Refining a minibinder against a nucleoside 2-deoxyribosyltransferase

An exposed strand edge beside a partly greasy helix asks two things of a binder: backbone hydrogen bonds in the right register, and side chains that cover nonpolar surface without burying the charges around it. That is the problem at this site on a nucleoside 2-deoxyribosyltransferase from the DPANN group, and the binder here is an 89-residue minibinder. All the structures and binding outcomes below are computed predictions, not measurements.

The target sequence: MDKLVYLAGPILGLNYKKCTDWREYAINELLKDGITGLSPMRAKEFLKKYSELVDRASKHVLNTDSGIATRDMWDVRRSGIVLFNLLDSKQVSIGTMIEYGWASAFNKPIVSVMEKKDNEKRNVHEHAIVRRLNGYRVETLEEGLTVVRALFAY

The starting binder: SDADEVIARNLPRLIAEVYEKKGDSTGEFDLEDDDGNLYEVHIRVKPPEDLDDPDGFYEVKVEVYDEDGDEVFKLDAEANKDSLDALQN

Here is the predicted structure of the unmutated complex.
Amino acid sequence: MDKLVYLAGPILGLNYKKCTDWREYAINELLKDGITGLSPMRAKEFLKKYSELVDRASKHVLNTDSGIATRDMWDVRRSGIVLFNLLDSKQVSIGTMIEYGWASAFNKPIVSVMEKKDNEKRNVHEHAIVRRLNGYRVETLEEGLTVVRALFAY
Amino acid sequence: SDADEVIARNLPRLIAEVYEKKGDSTGEFDLEDDDGNLYEVHIRVKPPEDLDDPDGFYEVKVEVYDEDGDEVFKLDAEANKDSLDALQN
Repeated sequence: MDKLVYLAGPILGLNYKKCTDWREYAINELLKDGITGLSPMRAKEFLKKYSELVDRASKHVLNTDSGIATRDMWDVRRSGIVLFNLLDSKQVSIGTMIEYGWASAFNKPIVSVMEKKDNEKRNVHEHAIVRRLNGYRVETLEEGLTVVRALFAY
Repeated sequence: SDADEVIARNLPRLIAEVYEKKGDSTGEFDLEDDDGNLYEVHIRVKPPEDLDDPDGFYEVKVEVYDEDGDEVFKLDAEANKDSLDALQN
């Protein structure tokens, strides 16, 4: 069975680089252990031309409403683990929280990377449901990747 | 790296071993990578203050040191009971 991890996290309101750099890093690190990271930004390089990623009409099949929802749900469903990078979030990501709900409903291990609950700068995604449904919660991407590696190596 | 791989490969088993001790428990373990490098692994598993709290979480702390005593890995995670129970299978 292929070792797949969906790399979830906010996209709307961010620039292309903030959405892709950590996911590309994660993909490269996980590949060293035979784990495939699934980025919601894959095959969407046409988005590079925008200074900010926003909800906009698109004729590209992967960026229509149905295209986004269909592929993102499929990626969550077919993954063995879902990693949520919620660090330094400026606003709540509706799309990411929907994926959190899918991951829980599909019984996928959830690994969340976010500041501690009592951090001075409280994460905007801090919420009873997020805490309740989380399988593992860590404070750094490196720790999150370690948990992912460990769960697949088991 | 070799250190990351040997840690990932063994960490579920070692965390489960400490978790099985029940209560606020620790364990120390030795690991060897494929090149013969040695590592010391220190693990603490601390249960929630109220074991009957359905929202309680366990604290899992892992520190790994190389032969020179340098810390090469650190994990400070909160995990729910179901996640830790799964490691015992």

At the start, the binder's fourth strand and the following loop run along the target's strand, with E78 and N80 pairing backbone to backbone with target R137 and G135. The binder's first helix lies against target R149, A150 and Y154. Every swap is in the binder, and each variant is compared with the parent sequence, meaning the best design so far.

The first variant is N80K. Besides pairing with G135, this loop asparagine hydrogen bonds to the backbone of target N134. Predicted binding is about the same, and the swap is not kept. The lysine hydrogen bonds to target N134 and the backbones of R131 and R132, and the G135 pairing survives. The cost of pinning down a flexible side chain may cancel the extra bonds.

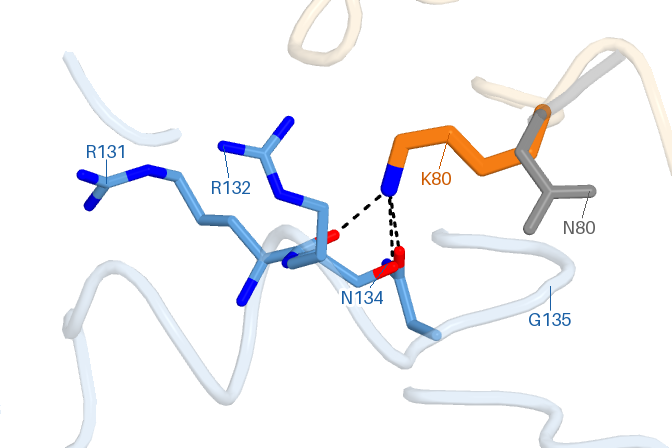
N80K beside target R131, R132, N134 and G135, with the old side chain gray, the new one orange and target residues blue. Throughout, dashed lines are the polar contacts of just the one model drawn; only those that persist from model to model count as bonds in the text.

Next is P12L, in the first helix, where the proline rests against target A150 and Y154. The modelled interaction gets much stronger, and this becomes the parent sequence. Leucine keeps both contacts and reaches target L151, while binder L11, N80 and L87 gain packing against A150, G135 and Y154 respectively. It probably fills the nonpolar patch better, and restoring a backbone NH may also steady the helix.

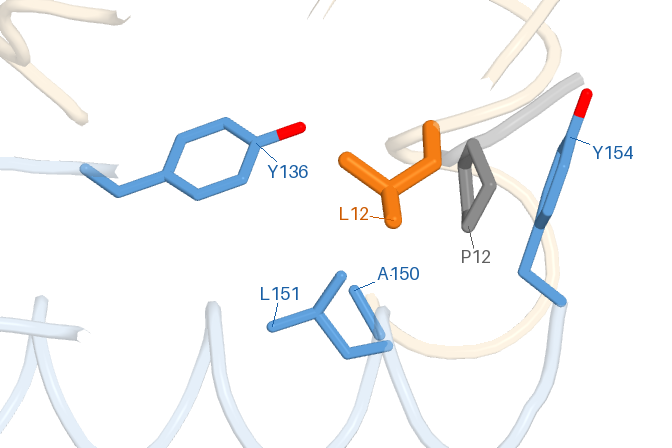
P12L among target Y136, A150, L151 and Y154.

N80K is then tried on this new parent, whose asparagine bonds to the target's N134 backbone and both pairs with and lies against G135. This time predicted binding is weaker. The lysine retains only the G135 backbone pairing, with none of its earlier extra bonds. What a swap does evidently depends on the sequence around it.

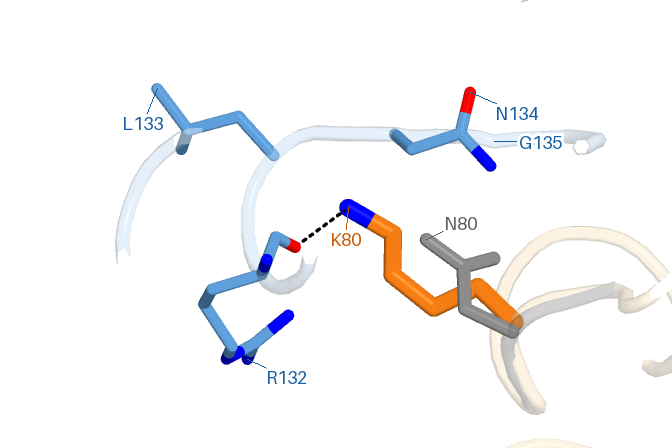
N80K near target R132, L133, N134 and G135.

E78W changes the fourth-strand glutamate whose backbone pairs with target R137. The variant is predicted to bind more weakly. Tryptophan preserves the pairing and adds packing against target K116 and R137, so the contacts alone do not explain the loss. Possibly a negative charge suits these basic neighbours better than a large ring does.

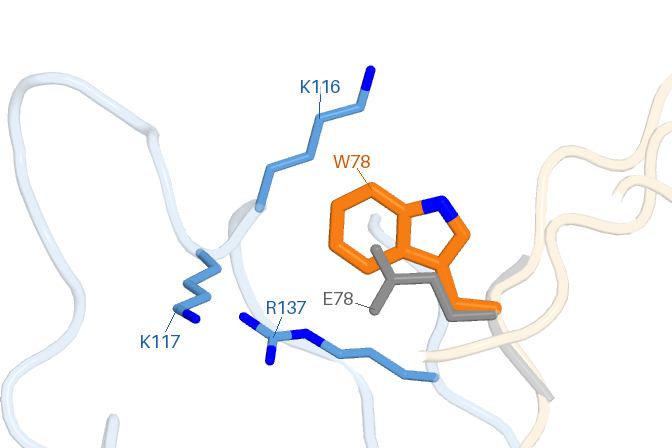
E78W next to target K116, K117 and R137.

L12P/Y65F/A77M alters the leucine on target A150, L151 and Y154, a third-strand tyrosine with no lasting target contact, and a fourth-strand alanine that grazes R137 and V138. The modelled interaction gets much weaker. M77 settles against target Y136 and V138 and F65 stays off the interface, but P12 misses L151 and binder L11 leaves A150. The proline is the likeliest culprit, although the other swaps may contribute.

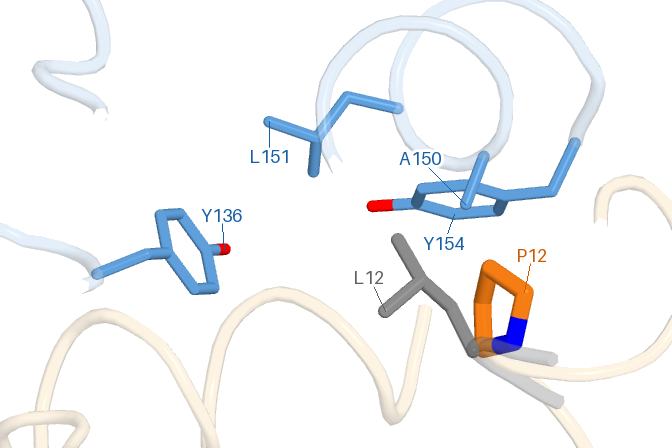
L12P with target Y136, A150, L151 and Y154.

F57Y adds a hydroxyl to a loop phenylalanine that has no consistent contact with the target. Predicted binding is essentially unchanged, and the parent sequence stays. The tyrosine finds no partner on the target either, which is presumably why it matters so little.

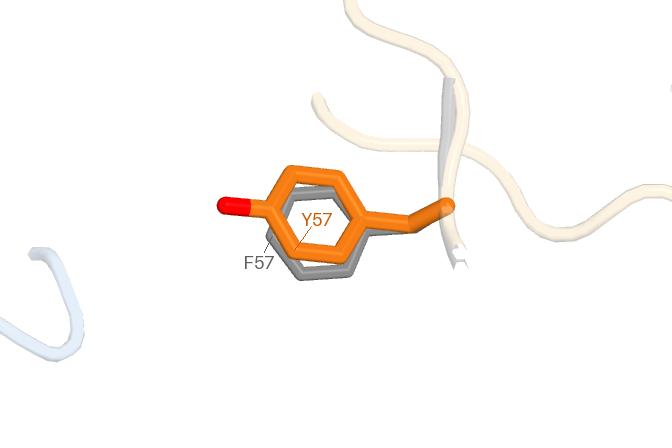
F57Y, with no target residue near enough to draw.

In A16R/D76I/N80R, the first-helix alanine only brushes target Y154, and N80 holds N134 and G135. D76, on the fourth strand, forms a salt bridge with target K116, sits near the like-charged E139 and has a backbone hydrogen bond to E143. Together the swaps make predicted binding weaker. R16 gains a hydrogen bond to Y154, but I76 gives up the salt bridge. R80 lies along target R132, N134 and G135 and bonds to the R132 backbone, bringing two positive charges together. Either that repulsion or the lost bridge could outweigh the gains.

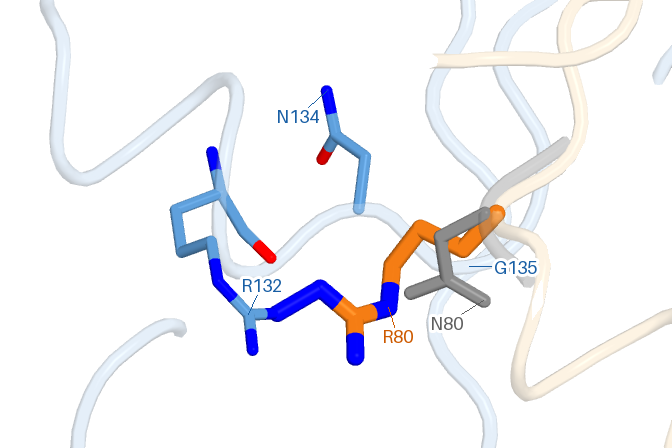
N80R alongside target R132, N134 and G135.

P54E/D76Y/L87M replaces the same aspartate, a loop proline just within reach of target R132, and a second-helix leucine that packs against Y154 and makes a backbone hydrogen bond to it. This combination is predicted to bind far more weakly. E54 forms no salt bridge with R132, Y76 trades the K116 bridge for contact with E139, and M87 shifts from Y154 to Y136. Losing the hold on Y154 is a plausible cause, but the effects cannot be separated.

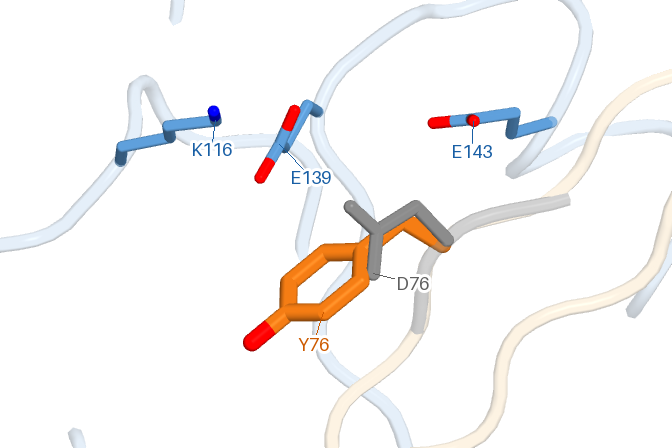
D76Y near target K116, E139 and E143.

L75R changes a fourth-strand leucine that leans on target E143. Predicted binding is much weaker, and the binder can no longer be placed reliably, so there are no new contacts to read. This position faces a largely nonpolar area near target V138 and V147, where arginine would probably bury its charge at a cost that E143 cannot repay.

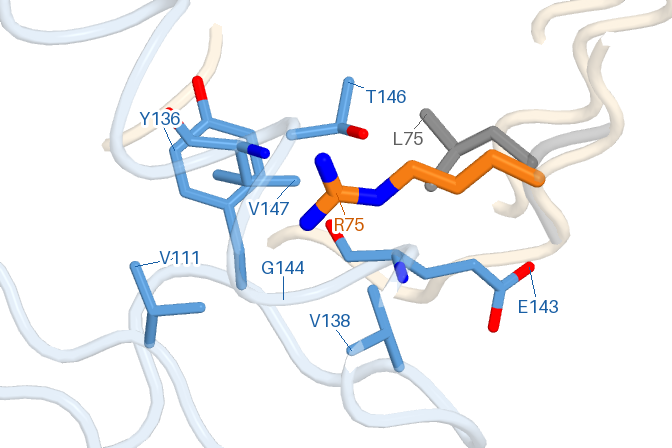
L75R laid onto the parent's pose, amid target V111, Y136, V138, E143, G144, T146 and V147.

One residue along, K74Y replaces a lysine in only marginal contact with target E143. The modelled interaction gets weaker. Tyrosine makes the same glancing contact, so the interface offers no clear explanation.

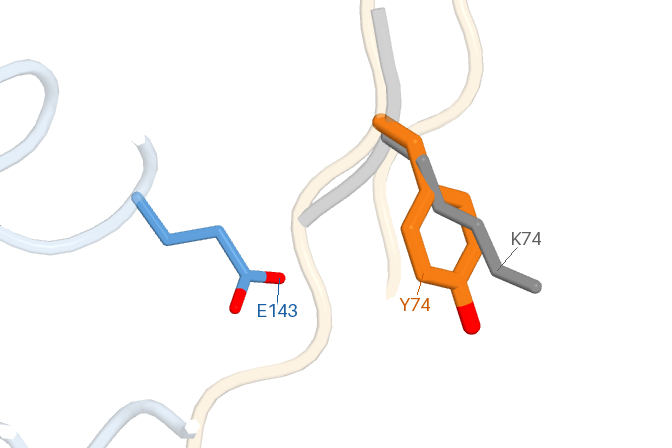
K74Y beside target E143.

A8I/A77V/Q88V swaps a first-helix alanine resting on target R149, the strand alanine that skims R137 and V138, and a second-helix glutamine at the fringe of Y154. The variant is predicted to bind more tightly and becomes the parent sequence, carrying all three swaps along with P12L. I8 covers both R149 and A150, and V77 packs against Y136 and V138. V88 has no persistent target contact, and binder D76 loses its salt bridge to K116. Better nonpolar filling at positions 8 and 77 is the likely benefit, perhaps helped by valine's preference for strands, though no swap is tested alone.

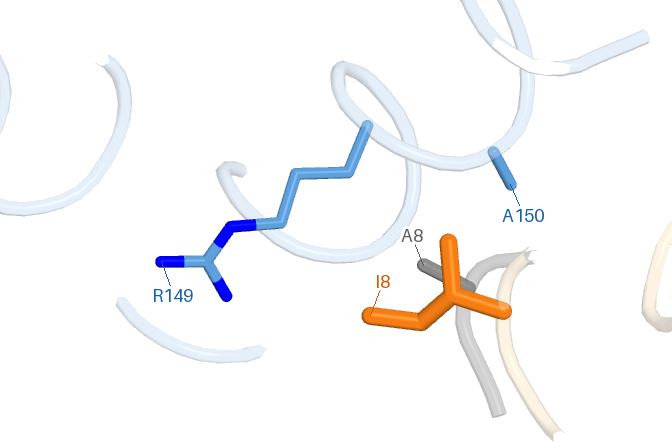
A8I against target R149 and A150.

L12P is now made by itself, removing the leucine that contacts target A150, L151 and Y154. Predicted binding is weaker. Proline again falls short of L151, and binder L11 and S83 lose their packing on A150 and G135. This suggests that the leucine both makes its own contact and helps seat its neighbours.

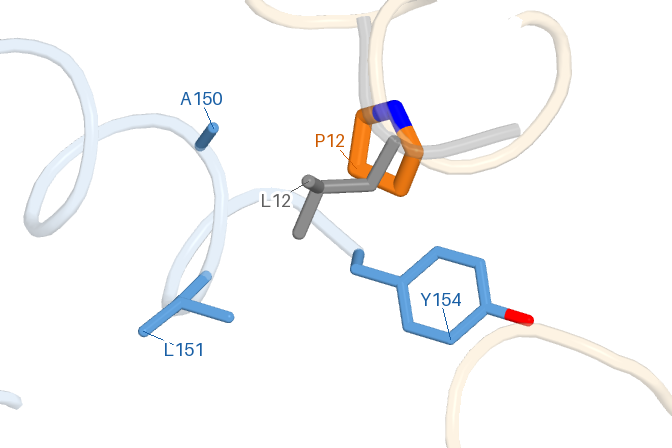
L12P facing target A150, L151 and Y154.

I8M/E78S/N80T changes the isoleucine on target R149 and A150, plus the two residues that pair with R137 and G135. The result is a much weaker modelled interaction. Methionine adds contact with target T146 and both backbone pairings persist, but T80 loses the N134 hydrogen bond and the packing on G135. That loss, or removal of the charge at position 78, could be responsible, and either would fit the earlier single swaps.

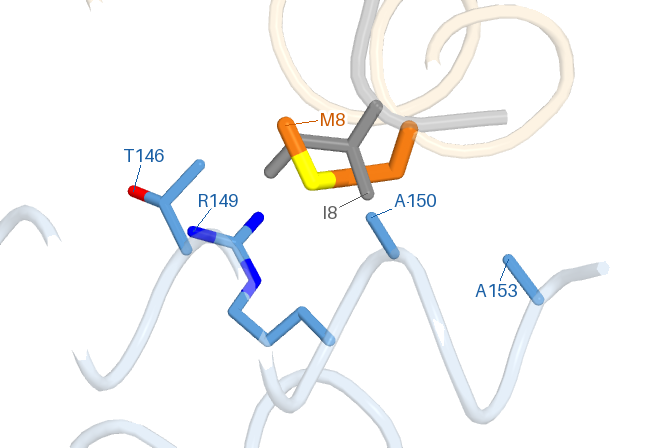
I8M with target T146, R149, A150 and A153.

L75Y/D76F/A79Q lies wholly in the fourth strand, where L75 packs against target E143, D76 makes a backbone hydrogen bond to it, and A79 sits on Y136. Predicted binding is far weaker, with no dependable arrangement of the complex. Three larger side chains may keep the strand from coming close enough to pair, though none can be singled out.

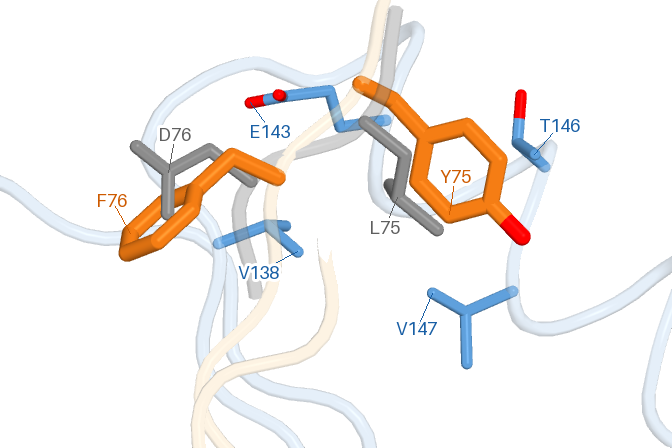
L75Y and D76F laid onto the parent's pose, by target V138, E143, T146 and V147.

L12E/A16M/N80S replaces the leucine on target A150, L151 and Y154, the alanine at the edge of Y154, and the asparagine on N134 and G135. The modelled interaction gets much weaker, and the binder's position is too uncertain to assign contacts. A carboxylate on the nonpolar patch is a likely problem, and serine may be too short to replace asparagine's hydrogen bond.

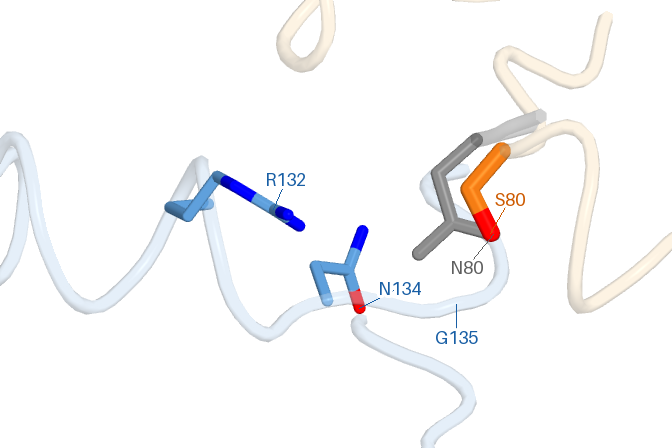
N80S near target R132, N134 and G135.

The best design overall is A8I/P12L/A77V/Q88V, which has a confidently modelled interface and is predicted to bind far more tightly than the start.

Its sequence: SDADEVIIRNLLRLIAEVYEKKGDSTGEFDLEDDDGNLYEVHIRVKPPEDLDDPDGFYEVKVEVYDEDGDEVFKLDVEANKDSLDALVN

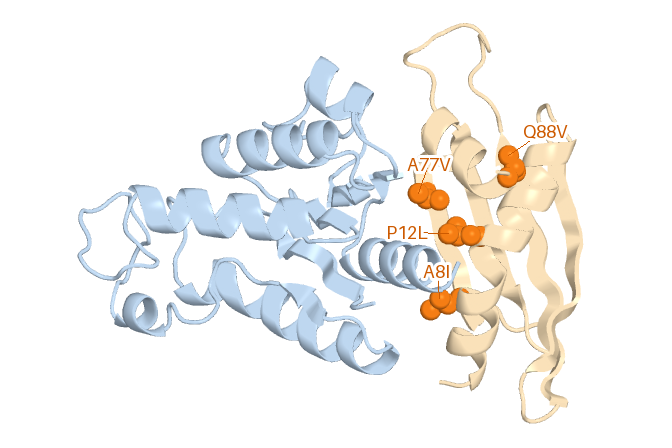
The final complex, with the target pale blue, the binder pale orange and the side chains that differ from the start as orange spheres.

For this target, the predictions favor medium-sized aliphatic side chains beside an intact strand pairing. The clearest case is leucine at binder position 12, covering target A150, L151 and Y154. Isoleucine at 8 and valine at 77 extend the packing, although they are supported only as part of a group. Along the pairing strand and its loop, the predictions favor leucine at 75, glutamate at 78 by target R137, and asparagine at 80 by N134 and G135. Binder L11, F73, A79, S83 and L87 supply further packing, and D55 forms a salt bridge with target R132.

The predictions argue against proline at 12, arginine at 75, tyrosine at 74 and tryptophan at 78, and less directly against a charge at 12 or several bulky swaps along the fourth strand. No replacement for N80 appears in a variant with stronger predicted binding, even when it makes extra contacts, so look for side chains that match the local chemistry as well as reach it.